A nanobody against a winged helix-turn-helix regulator

Our target is a winged helix-turn-helix transcriptional regulator from Actinomycetes: MSSAPTAPPEWESVSEMFGSLASPLRVGIIALLLERAMSVAELVDALAVTQPLVSHHLRILREHCLVTGERSGRRVVYRLMDDHVGHIVADALKHAEEHAHRDGVPERSTPDLKESP

Our binder is a nanobody, and it starts out as: DVQLVESGGGLVQAGGSLRLSCAASGFTFSVFYMYWGRQAPGKGREWVSGISGFNGATAYASSVKGRFTISRDNAKNTLYLQMNNLKPEDTALYYCVKSFRGPRGPDDVDDPDDYWGQGTQVTVSS

We number residues sequentially along each chain, without an antibody scheme. All the structures here are predictions, and all the changes in binding are computed from them rather than measured.

The site is mostly helical, with hydrophobic patches beside charged residues. From the binder's CDR1, T28 rests on target L93, V31 on target G28 and A31, and F32 on target L32 and E35. In CDR2, F54 covers target P24, L25 and V49, while S52 and N55 hydrogen-bond to the target backbone at L47 and A48. In CDR3, F100 lies across target E35, R36 and M38, K98 and D113 form salt bridges with target E35 and R36, and the G102 backbone hydrogen-bonds to target D45. This design is our first running best.

We begin with T28K/F100Q, which ranks lower than the start. With no reliable placement for this variant, we cannot see what replaces the packing on target L93, E35, R36 and M38. Glutamine may offer too little nonpolar surface, but the new lysine could also be responsible.

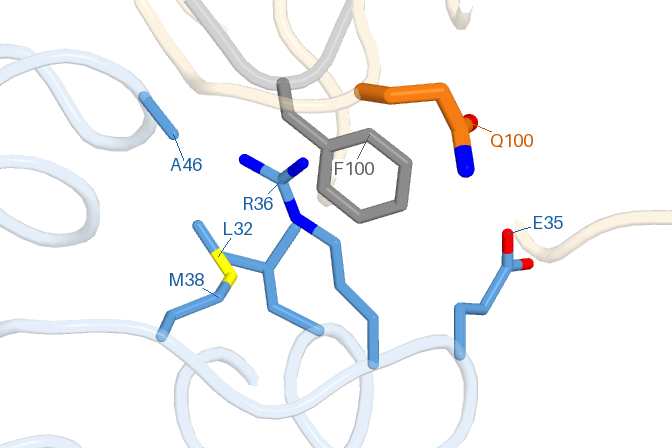
F100Q overlaid on the earlier design's pose, with the old side chain gray, the new one orange, and target L32, E35, R36, M38 and A46 blue. Only one of the repeated predictions is pictured each time, with dashes for its possible hydrogen bonds; a bond that most other predictions lack is treated as absent in the text.

Y33V/P106S ranks far higher and becomes the running best. The tyrosine only grazes target A46, whereas valine packs against it, and binder P103 now meets target A48. Position 106 makes no lasting contact before or after. A compact side chain at 33 plausibly lets the surfaces fit together, although serine could also help by freeing the loop.

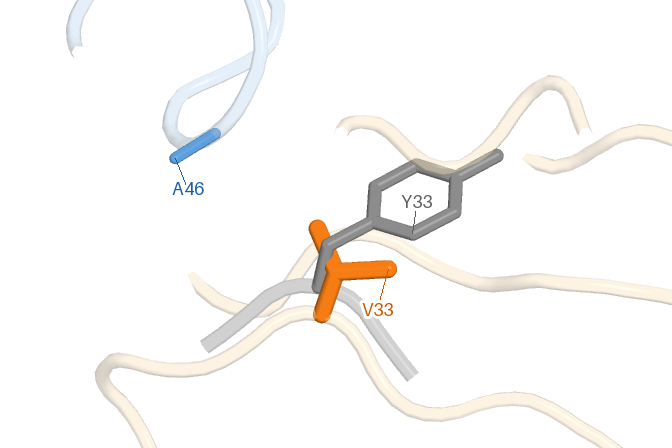
Y33V beside target A46.

Next comes F27Y/G102W, and it ranks lower. Either ring at 27 merely brushes target E35. Tryptophan at 102 loses glycine's backbone hydrogen bond to target D45, the binder shifts, and its P103 leaves target A48. The loop may have trouble accommodating so large a ring.

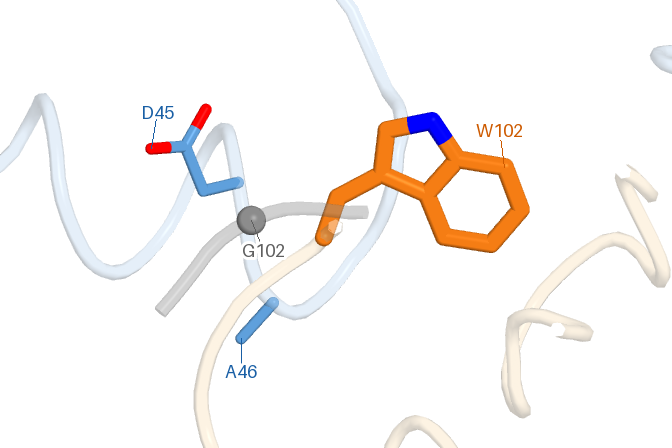
G102W with target D45 and A46.

With R101P/G102F, the design ranks far lower. The original residues sit by target D45 and A46, but the variant has no dependable pose. Proline restricts the backbone and replacing glycine removes flexibility, so together they may disturb the shape of CDR3.

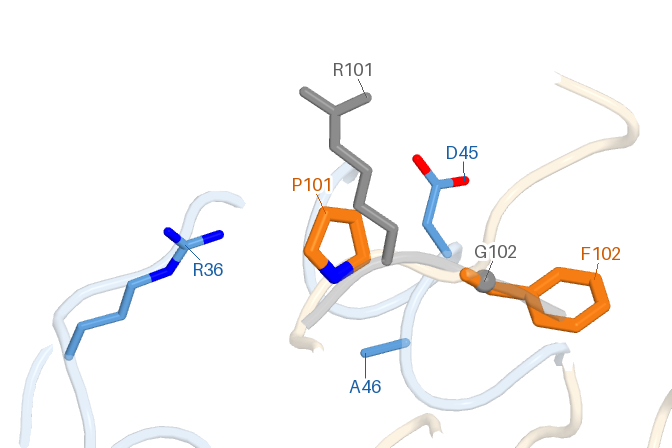
R101P and G102F near target R36, D45 and A46.

F100M/G102L ranks about level with the running best and is not kept. In a shifted pose, methionine holds target E35 and M38 and trades target R36 for L32, while leucine bonds backbone to backbone with target D45. Binder R101 and R104 also engage that aspartate, but binder P103 loses target A48. The gains and losses may simply cancel.

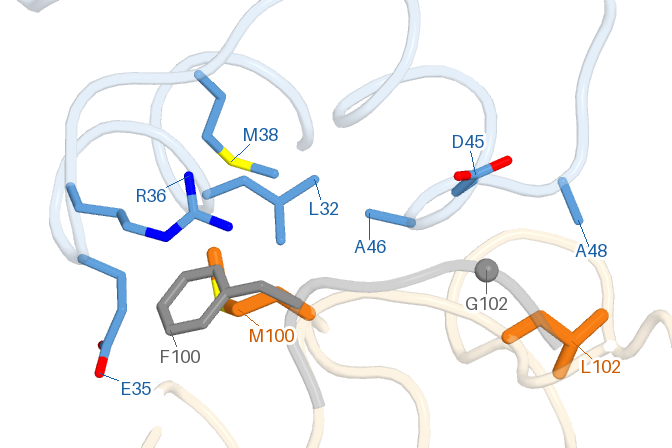
F100M and G102L among target L32, E35, R36, M38 and D45.

V33L/F100S ranks far lower. The model cannot place it with confidence, so we have only the old contacts to go on. Serine is probably too small and polar to replace a ring against target E35, R36 and M38, and leucine may crowd target A46 where valine fits.

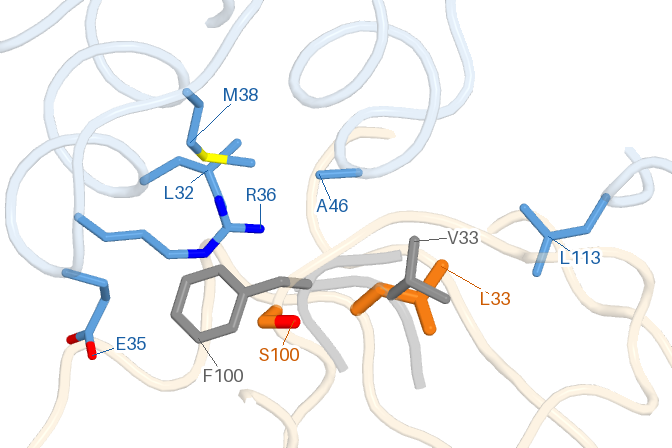
V33L and F100S with target L32, E35, R36, M38 and A46.

Now take T28F/F100L, which ranks higher and is carried forward. Where threonine reaches only target L93, phenylalanine spans A90, L93 and K94 on that helix. The pose adjusts, and leucine at 100 retains target E35, R36 and M38. The broader packing at 28 is an appealing explanation, though the two mutations are not tested separately.

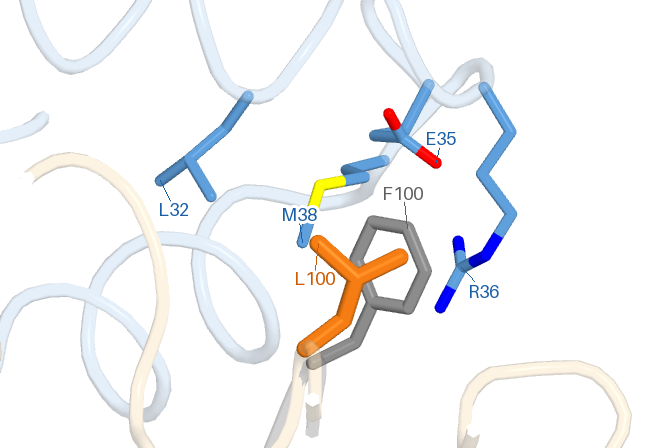
F100L with target L32, E35, R36 and M38.

Against this new running best, F32K/G102N ranks far lower. Beforehand, binder F32 leans on target E35 and binder G102 bonds to target D45; afterward, no trustworthy pose emerges. You might expect lysine to suit a nearby glutamate, but the ring's flat surface may matter more than an opposite charge.

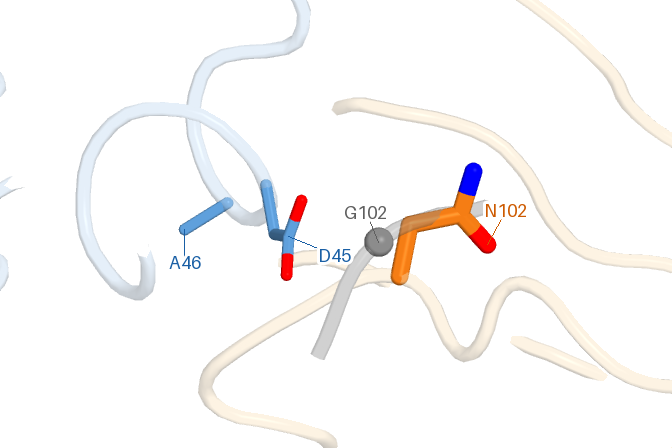
G102N next to target D45 and A46.

F28V/P103D ranks lower. Valine gives up the packing on target A90, L93 and K94, presumably for lack of reach. Aspartate loses proline's contact with target A48 and sits at the edge of target D45, where like charges may repel. Added packing between binder D113 and target R36 does not make up the difference.

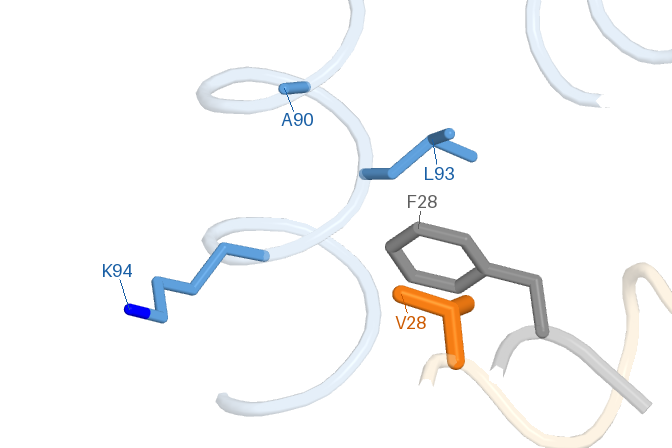
F28V with target A90, L93 and K94.

For F32I/D113T, the ranking is far lower. Isoleucine still lies against target E35, as phenylalanine does. Threonine touches target R36, but being neutral it cannot keep aspartate's salt bridge. That lost charge pair is the visible suspect, though removing the ring may cost something too.

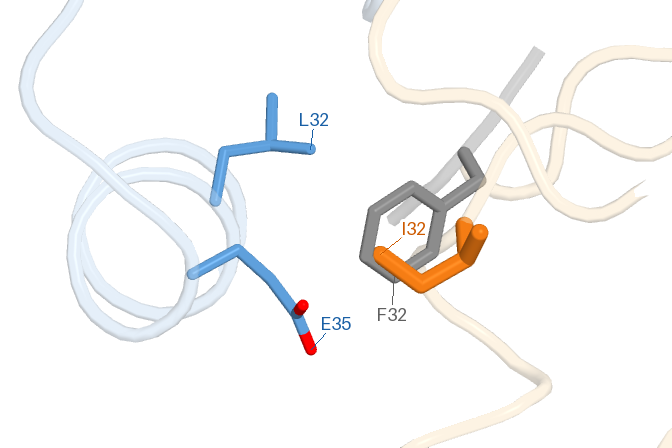
F32I beside target L32 and E35.

F28L/R101Y also ranks far lower. Leucine keeps target L93 but lets go of target A90 and K94, while tyrosine, like arginine, hardly meets target D45 and A46. The binder moves, and its N77 loses a hydrogen bond to target E97. This suggests that hydrophobicity alone is not enough at 28.

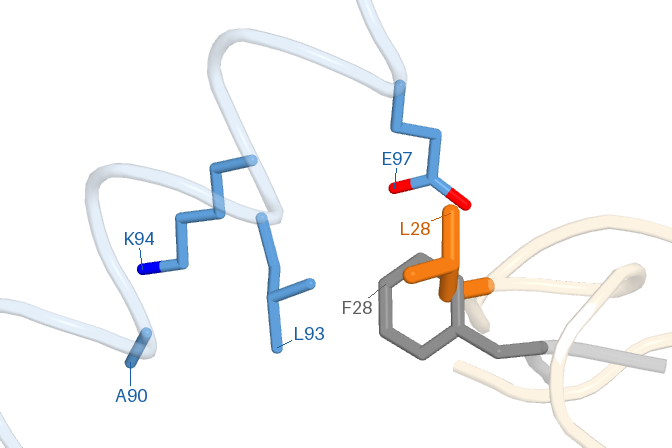
F28L with target A90, L93, K94 and E97.

We turn to K98T/R101H, which ranks far lower. Binder R101 has only glancing contacts, but binder K98 pairs with target E35, and a short, neutral threonine cannot reproduce that salt bridge. The variant's position is too uncertain to interpret, so this explanation remains an inference.

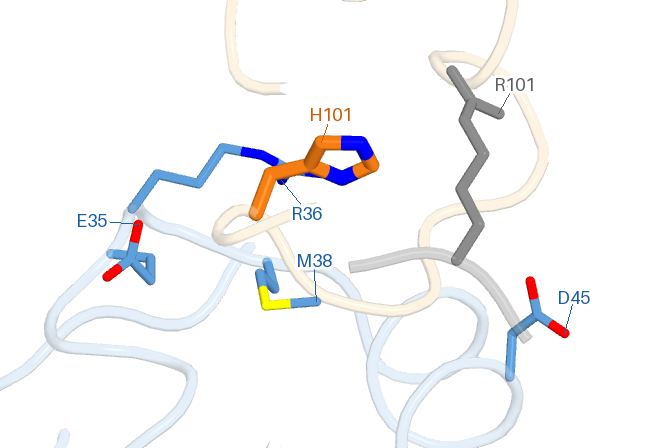
R101H overlaid on the earlier design's pose, with target E35, R36, M38 and D45.

F28N/S52Q comes out far lower in the ranking. Serine at 52 by now only skims the target, and glutamine adds a hydrogen bond to the target's A46 backbone and packing on its L47 and A48. However, asparagine at 28 retains only target L93, and binder V33 and P103 lose target A46 and A48. A local gain can come with losses across the interface.

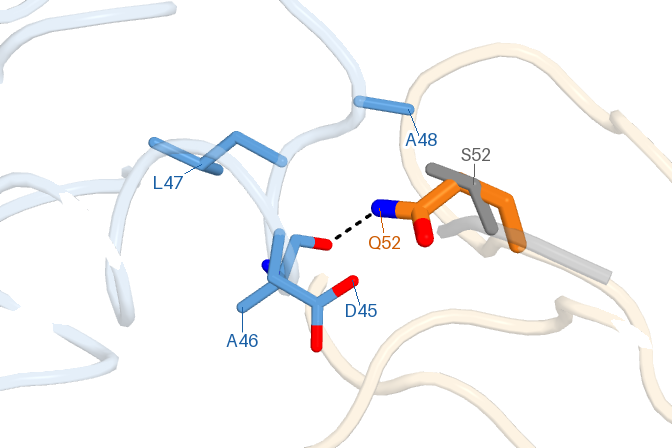
S52Q alongside target D45, A46, L47 and A48.

R101M/D113E ranks far lower as well. Methionine is as marginal to target D45 and A46 as arginine is, and glutamate preserves the salt bridge to target R36 while packing against it. Binder N77 does lose its hydrogen bond to target E97, but the contacts at the mutated positions do not explain so large a drop.

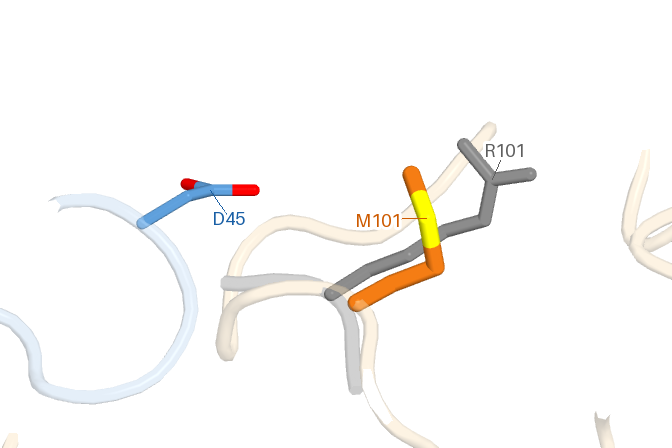
R101M near target D45.

G102L/D111S ranks higher, making it the running best. Leucine loses glycine's hydrogen bond to target D45, and position 111 has no stable contact either way. As the pose shifts, binder L100 gains a backbone-to-backbone hydrogen bond with target A46, and binder R104 a salt bridge with target D45. In exchange, L100 leaves target E35 and R36, and binder P103 leaves target A48. The R104 bridge appears in both variants carrying G102L, so leucine may act by repositioning the loop, though we cannot separate its effect from that of D111S.

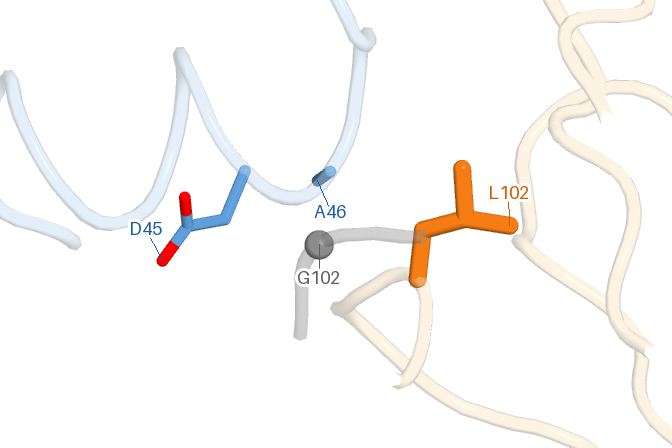
G102L with target D45 and A46.

From there, F32M/N55T ranks lower. Methionine maintains the contact with target E35, but threonine loses asparagine's hydrogen bond to the backbone of target A48, perhaps because its hydroxyl has less reach than the amide. The binder shifts and its L100 regains target R36, without rescuing the variant.

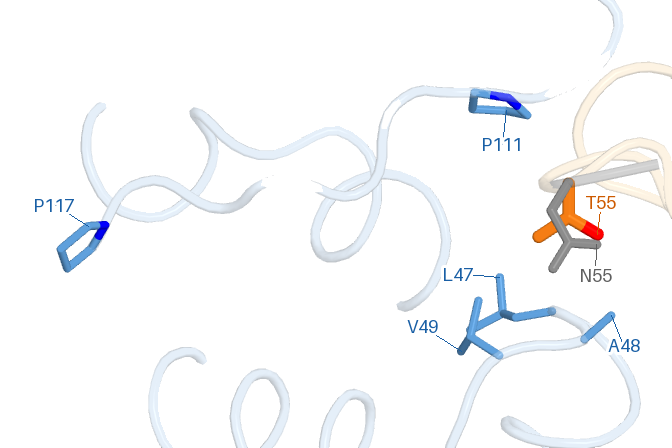
N55T near target L47, A48 and V49.

F54L/L102Y ranks far lower. Phenylalanine sits against target P24, L25, L47 and V49, a hydrophobic patch that leucine scarcely reaches. Tyrosine bonds to the backbone of target D45 and packs against target D45 and A48, while binder F32 and L100 pick up target L32 and R36. Yet the L100 bond to target A46 and the binder R104 bridge to target D45 both disappear. Those losses and the uncovered patch probably outweigh the additions.

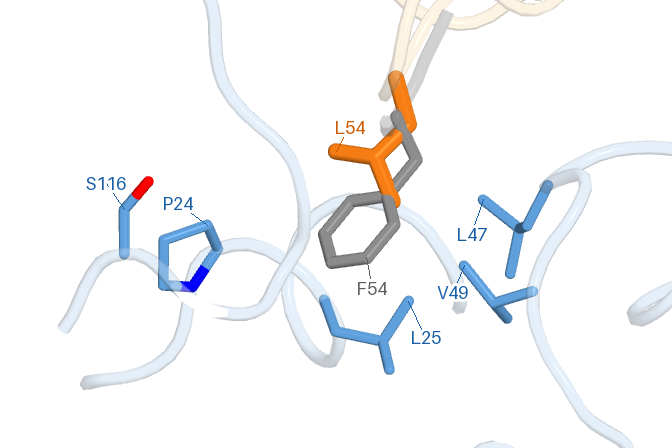
F54L with target P24, L25, L47 and V49.

The best design overall therefore carries T28F/Y33V/F100L/G102L/P106S/D111S. It ranks far higher than the start, its interface is predicted with confidence, and its sequence is: DVQLVESGGGLVQAGGSLRLSCAASGFFFSVFVMYWGRQAPGKGREWVSGISGFNGATAYASSVKGRFTISRDNAKNTLYLQMNNLKPEDTALYYCVKSLRLPRGSDDVDSPDDYWGQGTQVTVSS

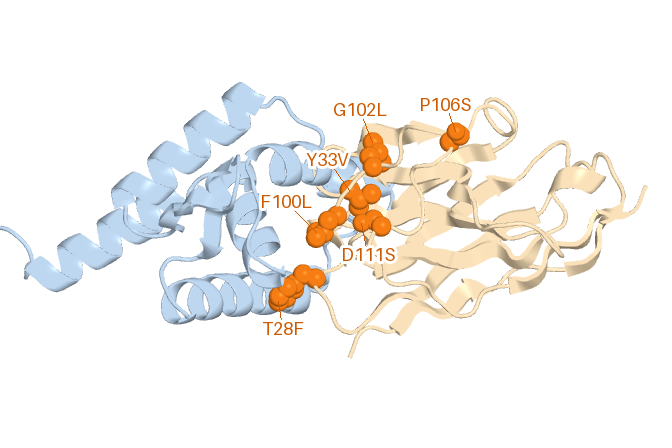
The whole final complex, with the target pale blue, the binder pale orange, and side chains that differ from the start as orange spheres.

So what does this target want from a binder? Because the mutations come in pairs, our reading of any one position is provisional. The predictions favor aromatic rings on the broad patches: binder F28 on target A90, L93 and K94, and binder F54 on target P24, L25, L47 and V49. They also favor keeping binder F32 against target E35, a compact valine at 33 against target A46, and a sizeable hydrophobic residue at 100 against target M38.

Around that packing, the favored design matches the target's charges, with binder K98 facing target E35, binder D113 facing target R36, and binder R104 facing target D45. It hydrogen-bonds to the target backbone through binder N55 and L100, retains arginine at 101, and has leucine at 102, along with serines at 106 and 111 that make no lasting target contact.

The changes to avoid, on these predictions, are smaller replacements for the rings at binder positions 28, 32 and 54, polar residues at 100, and aromatic rings at 102. The same goes for altering the salt-bridging residues at 98 and 113, where even the variant that keeps the charge ranks far lower.